# Redesigning a minibinder against a DUF3597 protein

Our target is a bacterial DUF3597 domain-containing protein. Its site is a largely helical, leucine-rich patch bordered by charged residues.

Target sequence: MLNDLAAKNPQQLNWRTSIVDLLKLLDLDSSLHARQGLADELHYTGDKNDSASMNIWLHKQVIKKLEENGGKVPADLKD

Our starting 77-residue minibinder: SRRRRLRRLIRRVRRRLRRHSGFAYKMFERVARRAERGEEDDEDIRKIFLFLYLLFSDLIPSDVRDDLAALIIVLAQ

The binder's third helix lays Phe51, Leu54 and Leu55 across the patch, with its second helix alongside. Every structure and outcome we discuss is computed from models of the interface, not measured. Each trial makes replacements in the best design so far, the parent.

## Methionine 27 to leucine, arginine 30 to serine, leucine 54 to alanine, leucine 59 to phenylalanine

This variant's affinity is estimated to be close to the parent's. Ser30 loses the salt bridge to target Asp27, while Leu27 and Phe59 settle against target Leu28 and Glu41, perhaps compensating. Ala54 retains the backbone hydrogen bond to target Asn69. We keep the parent.

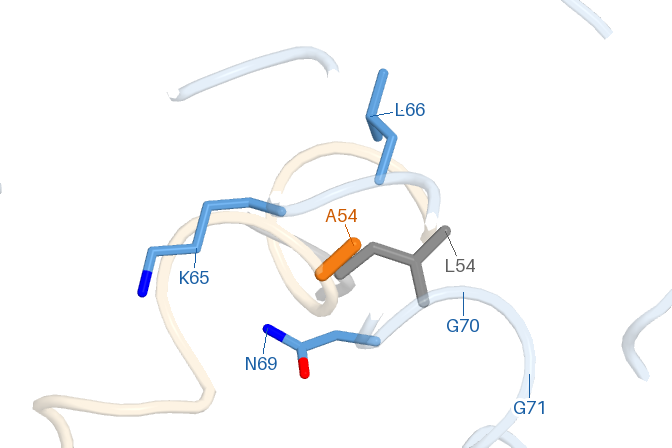
Leucine 54 to alanine, old side chain gray and new orange, with target Leu66 and Asn69 in blue. Each close-up shows one of several predicted models, with close polar atoms joined by dashes; the text follows the consensus of the predictions, so the two can differ.

## Phenylalanine 23 to methionine, valine 31 to tyrosine, lysine 47 to phenylalanine, phenylalanine 51 to leucine

With these replacements, the binder is predicted to fall far short of the parent. No reliable pose emerges. Two interface rings and the lysine paired with target Asp4 disappear together, so we cannot assign blame.

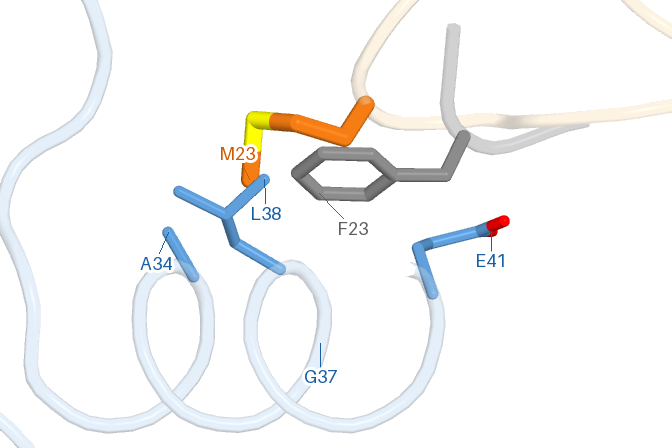
Phenylalanine 23 to methionine, near target Leu38 and Glu41.

## Arginine 30 to tyrosine

In the Tyr30 variant, modelled recognition of the target is intact. The ring rests on target Leu28 but gives up the salt bridge and hydrogen bond to Asp27, suggesting those bonds are dispensable.

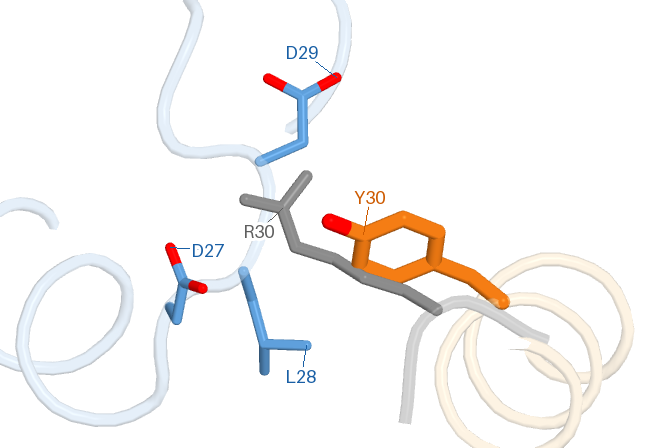
Arginine 30 to tyrosine, beside target Asp27 and Leu28.

## Phenylalanine 23 to leucine

The Leu23 variant is expected to bind about as strongly as the parent. It loses target Ala34 but still covers Gly37, Leu38 and Glu41, so a ring seems unnecessary here.

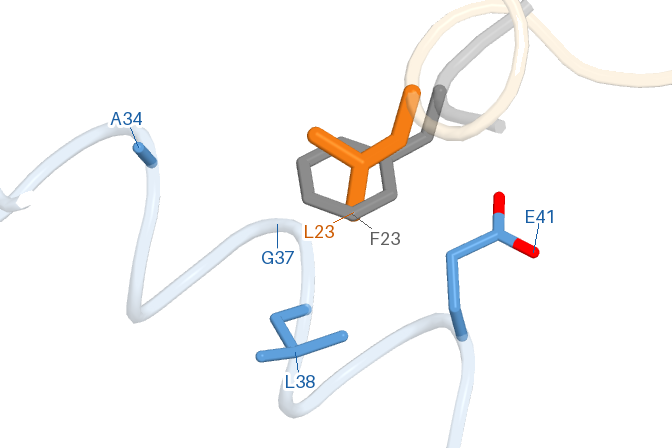
Phenylalanine 23 to leucine, with target Ala34, Gly37, Leu38 and Glu41.

## Arginine 30 to valine, aspartate 41 to leucine, lysine 47 to tyrosine, phenylalanine 51 to tyrosine

Built from the same parent, this is predicted to be a far weaker binder. It cannot be placed confidently on the target. Three salt-bridging side chains vanish and a hydroxyl joins a central ring; either could hurt.

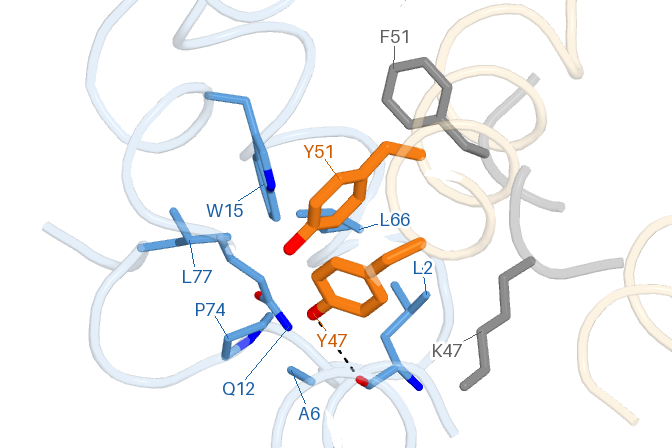
Lysine 47 and phenylalanine 51 to tyrosine, with target Leu2, Trp15 and Leu66.

## Arginine 30 to glutamate, serine 57 to tyrosine

This pair's affinity is estimated to be higher than the parent's. Where Ser57 only grazes target Asn69, Tyr57 lies against both Asn69 and Lys72. Glu30 makes no lasting contact, so the ring's added surface is a plausible cause, though not an isolated one. We carry both forward.

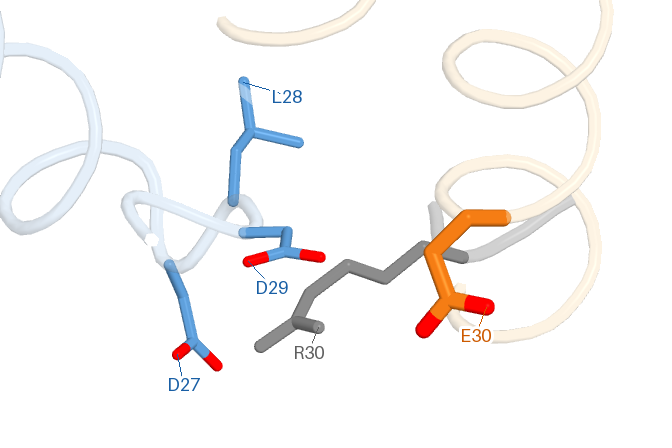
Arginine 30 to glutamate, near target Asp27, Leu28 and Asp29.

## Glutamate 30 to serine, aspartate 41 to proline

With both included, the binder is predicted to track its new parent closely. Pro41 forfeits the salt bridge to target Lys8, and Ser30 only brushes target Leu28. Binder Asp44 also pairs with that lysine, which may cushion the loss.

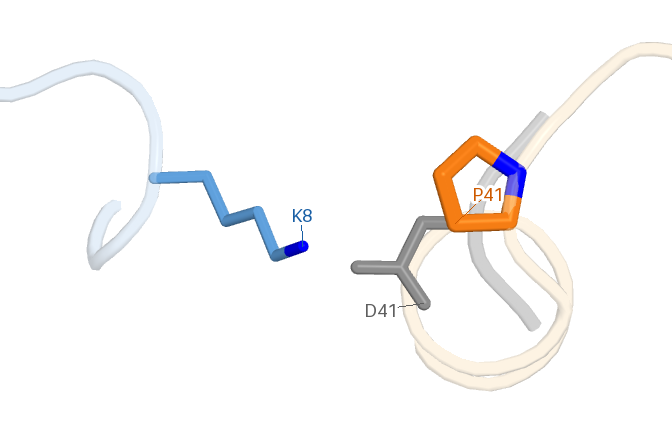
Aspartate 41 to proline, near target Lys8.

## Isoleucine 73 to tyrosine

In the Tyr73 variant, computed recognition is essentially unchanged. Either side chain reaches from the fourth helix to target Leu77, and the larger ring finds no additional partner.

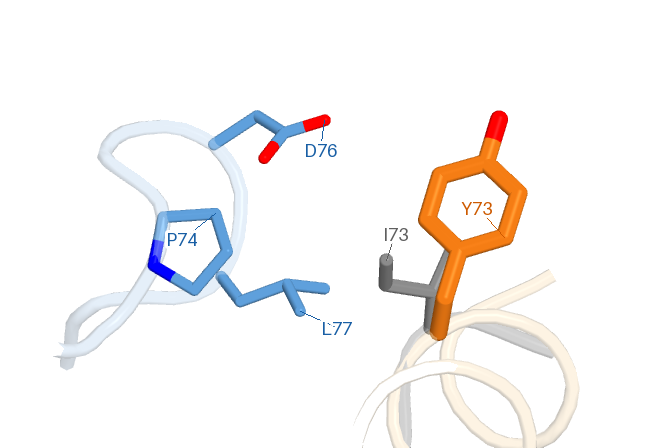
Isoleucine 73 to tyrosine, beside target Asp76 and Leu77.

## Alanine 24 to glycine

The Gly24 variant is expected to bind about as well as the parent. It loses close packing and a backbone hydrogen bond with target Glu41, contacts that apparently contribute little.

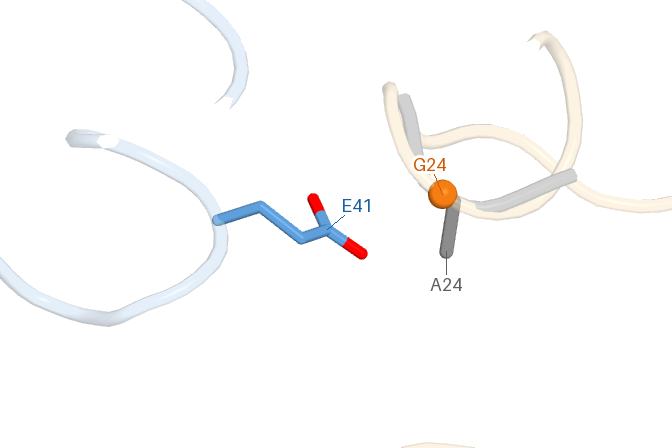
Alanine 24 to glycine, beside target Glu41.

## Leucine 54 to tyrosine, leucine 55 to aspartate

Against its parent, this variant is much the weaker binder in prediction, with no dependable pose. In the parent, Leu55 nestles against target Leu42, Val62 and Lys65. Burying a carboxylate there is probably costly, though the bulkier Tyr54 may contribute.

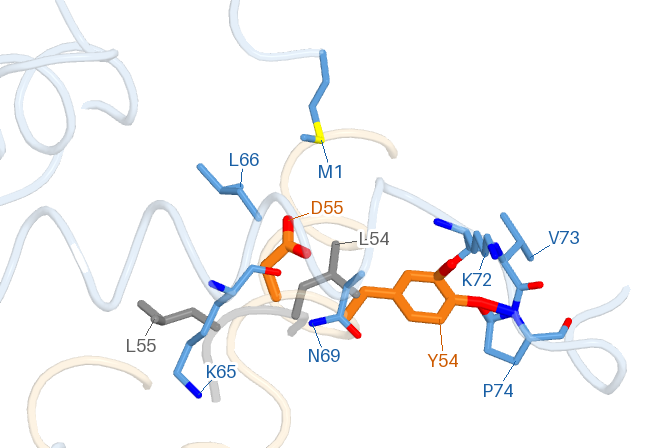
Leucine 54 to tyrosine and leucine 55 to aspartate, with target Lys65, Leu66 and Asn69.

## Phenylalanine 51 to serine, aspartate 58 to asparagine

Estimated affinity here is lower than the parent's. Phe51 spans target Leu22, Leu26, Val62 and Leu66; serine reaches only Leu26. Asn58 also loses the salt bridge to target Lys72. Uncovering the hydrophobic patch is a likely cost, but the two effects are entangled.

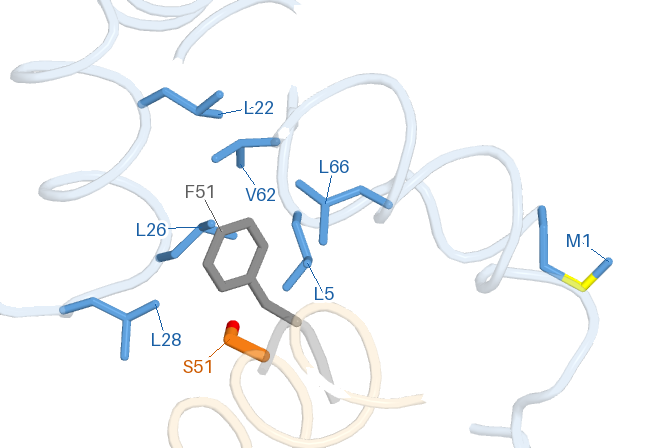
Phenylalanine 51 to serine, among target Leu22, Leu26, Val62 and Leu66.

## Leucine 59 to asparagine

With Asn59, the binder is predicted to keep pace with the parent. Leucine leans on target Glu41, whereas asparagine merely skims Glu41, Leu42 and His43. This position looks peripheral.

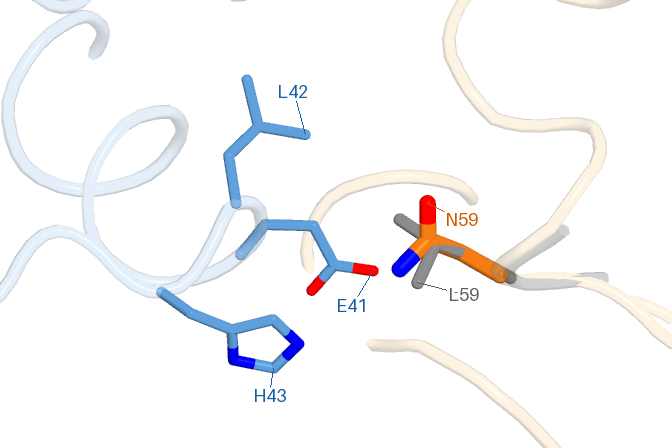
Leucine 59 to asparagine, near target Glu41, Leu42 and His43.

## Lysine 47 to aspartate

In the Asp47 variant, modelled recognition holds steady. It keeps target Met1 but loses Leu5 and the salt bridge to Asp4. The contacts don't explain why reversing this charge is tolerated.

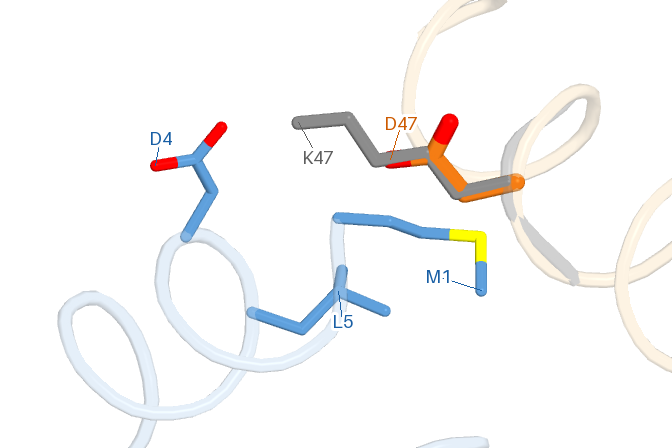
Lysine 47 to aspartate, with target Met1, Asp4 and Leu5.

## Aspartate 44 to tryptophan, leucine 55 to phenylalanine

This variant is expected to bind less strongly than the parent. Trp44 adds target Leu25 and Leu26, and Phe55 adds target Leu38, but binder positions 41 and 44 both lose their salt bridges to target Lys8. That loss, or crowding, may outweigh the extra packing.

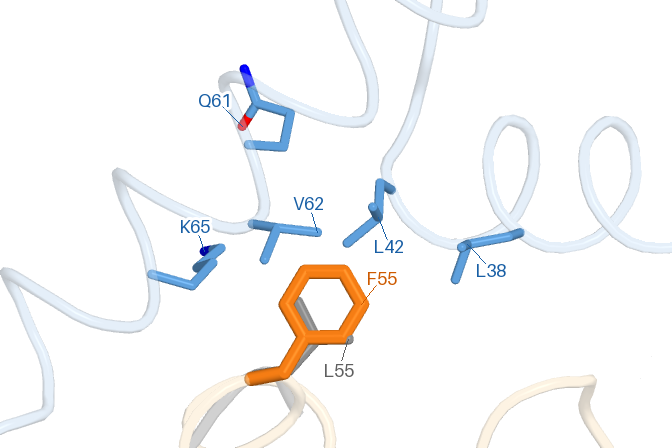
Leucine 55 to phenylalanine, among target Leu38, Leu42 and Val62.

## Isoleucine 73 to arginine

Built from the parent, the Arg73 variant is predicted to be far the stronger binder. It keeps contact with target Leu77 and adds a salt bridge to Asp76, while binder Arg46 gains a hydrogen bond to the backbone of target Asp79. Since tyrosine here makes little difference, charge probably matters more than size. We carry Arg73 forward.

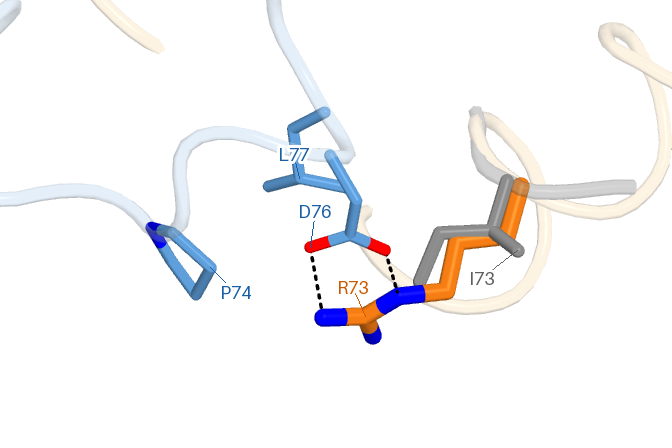
Isoleucine 73 to arginine, beside target Asp76 and Leu77.

## Leucine 52 to alanine, tyrosine 57 to tryptophan, aspartate 58 to isoleucine, arginine 73 to tyrosine

With this set, the binder is predicted to underperform the new parent badly, and its placement is uncertain. Removing the partners of target Lys65, Lys72 and Asp76 could explain this, as could altered packing at binder positions 52 and 57.

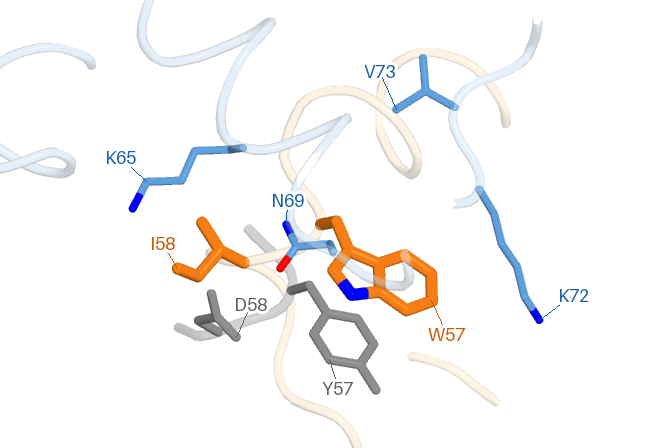
Tyrosine 57 to tryptophan and aspartate 58 to isoleucine, near target Lys65, Asn69 and Lys72.

## Phenylalanine 51 to tyrosine

In the Tyr51 variant, computed recognition is far poorer. The ring still meets target Leu22, Leu26, Val62 and Leu66, trading Met1 and Leu28 for Leu2. We have added only a hydroxyl, which these oily surroundings probably cannot compensate for losing its water.

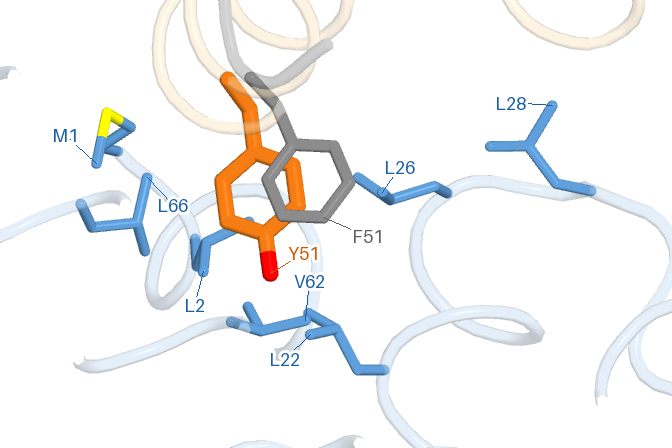
Phenylalanine 51 to tyrosine, among target Leu22, Leu26, Val62 and Leu66.

## Phenylalanine 23 to threonine, lysine 26 to arginine, leucine 54 to lysine, leucine 71 to isoleucine

This variant is expected to bind more strongly than the parent. Thr23 adds a hydrogen bond to the backbone of target Gly37. Lys54 preserves leucine's contacts with target Leu66, Asn69, Gly70 and Val73, presumably helped by its hydrocarbon stem. Arg26 and Ile71 make no persistent contact. We cannot credit any one replacement, and we keep all four.

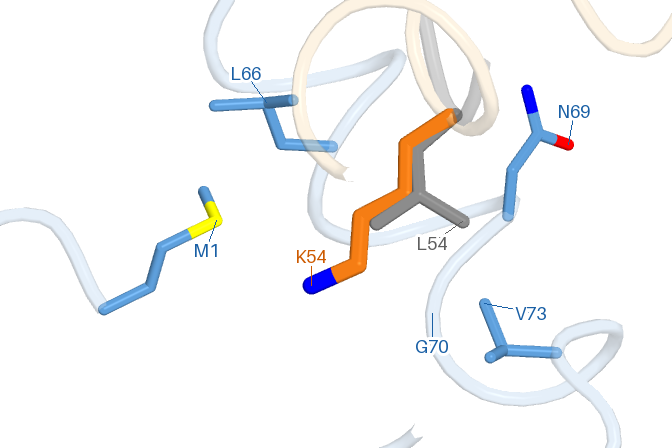
Leucine 54 to lysine, with target Leu66, Asn69 and Val73.

## What this target wants

Our best design, predicted to bind far better than the start through a confidently modelled interface, carries Thr23, Arg26, Glu30, Lys54, Tyr57, Ile71 and Arg73.

Its sequence: SRRRRLRRLIRRVRRRLRRHSGTAYRMFEEVARRAERGEEDDEDIRKIFLFLYKLFYDLIPSDVRDDLAAIIRVLAQ

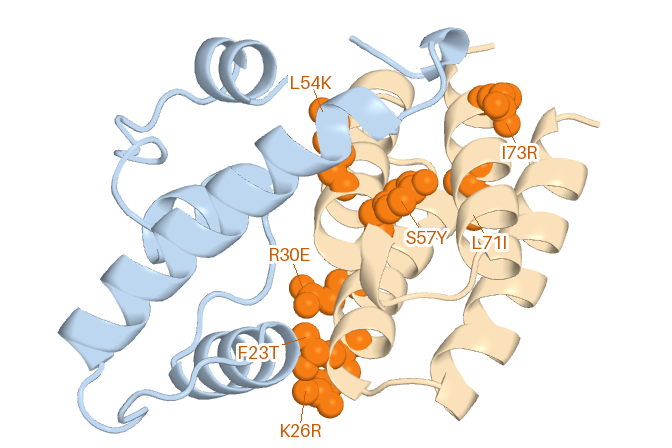
The final complex, target pale blue and binder pale orange, with replaced side chains as orange spheres.

The predictions favor a nonpolar center: binder Phe51 among the target's leucines, with Leu55 beside it. Around that, they favor Arg73 opposite target Asp76, the clearest single gain. Grouped replacements also support a ring at binder position 57 and a small hydrogen-bond donor at 23. Binder positions 24, 30, 47 and 59 tolerate the changes tested singly, and 54 accommodates alanine or lysine in combination.

The predictions argue most clearly against a polar group at binder position 51. More tentatively, they discourage charge or extra bulk at 55, and leaving target Lys8 without an acidic partner.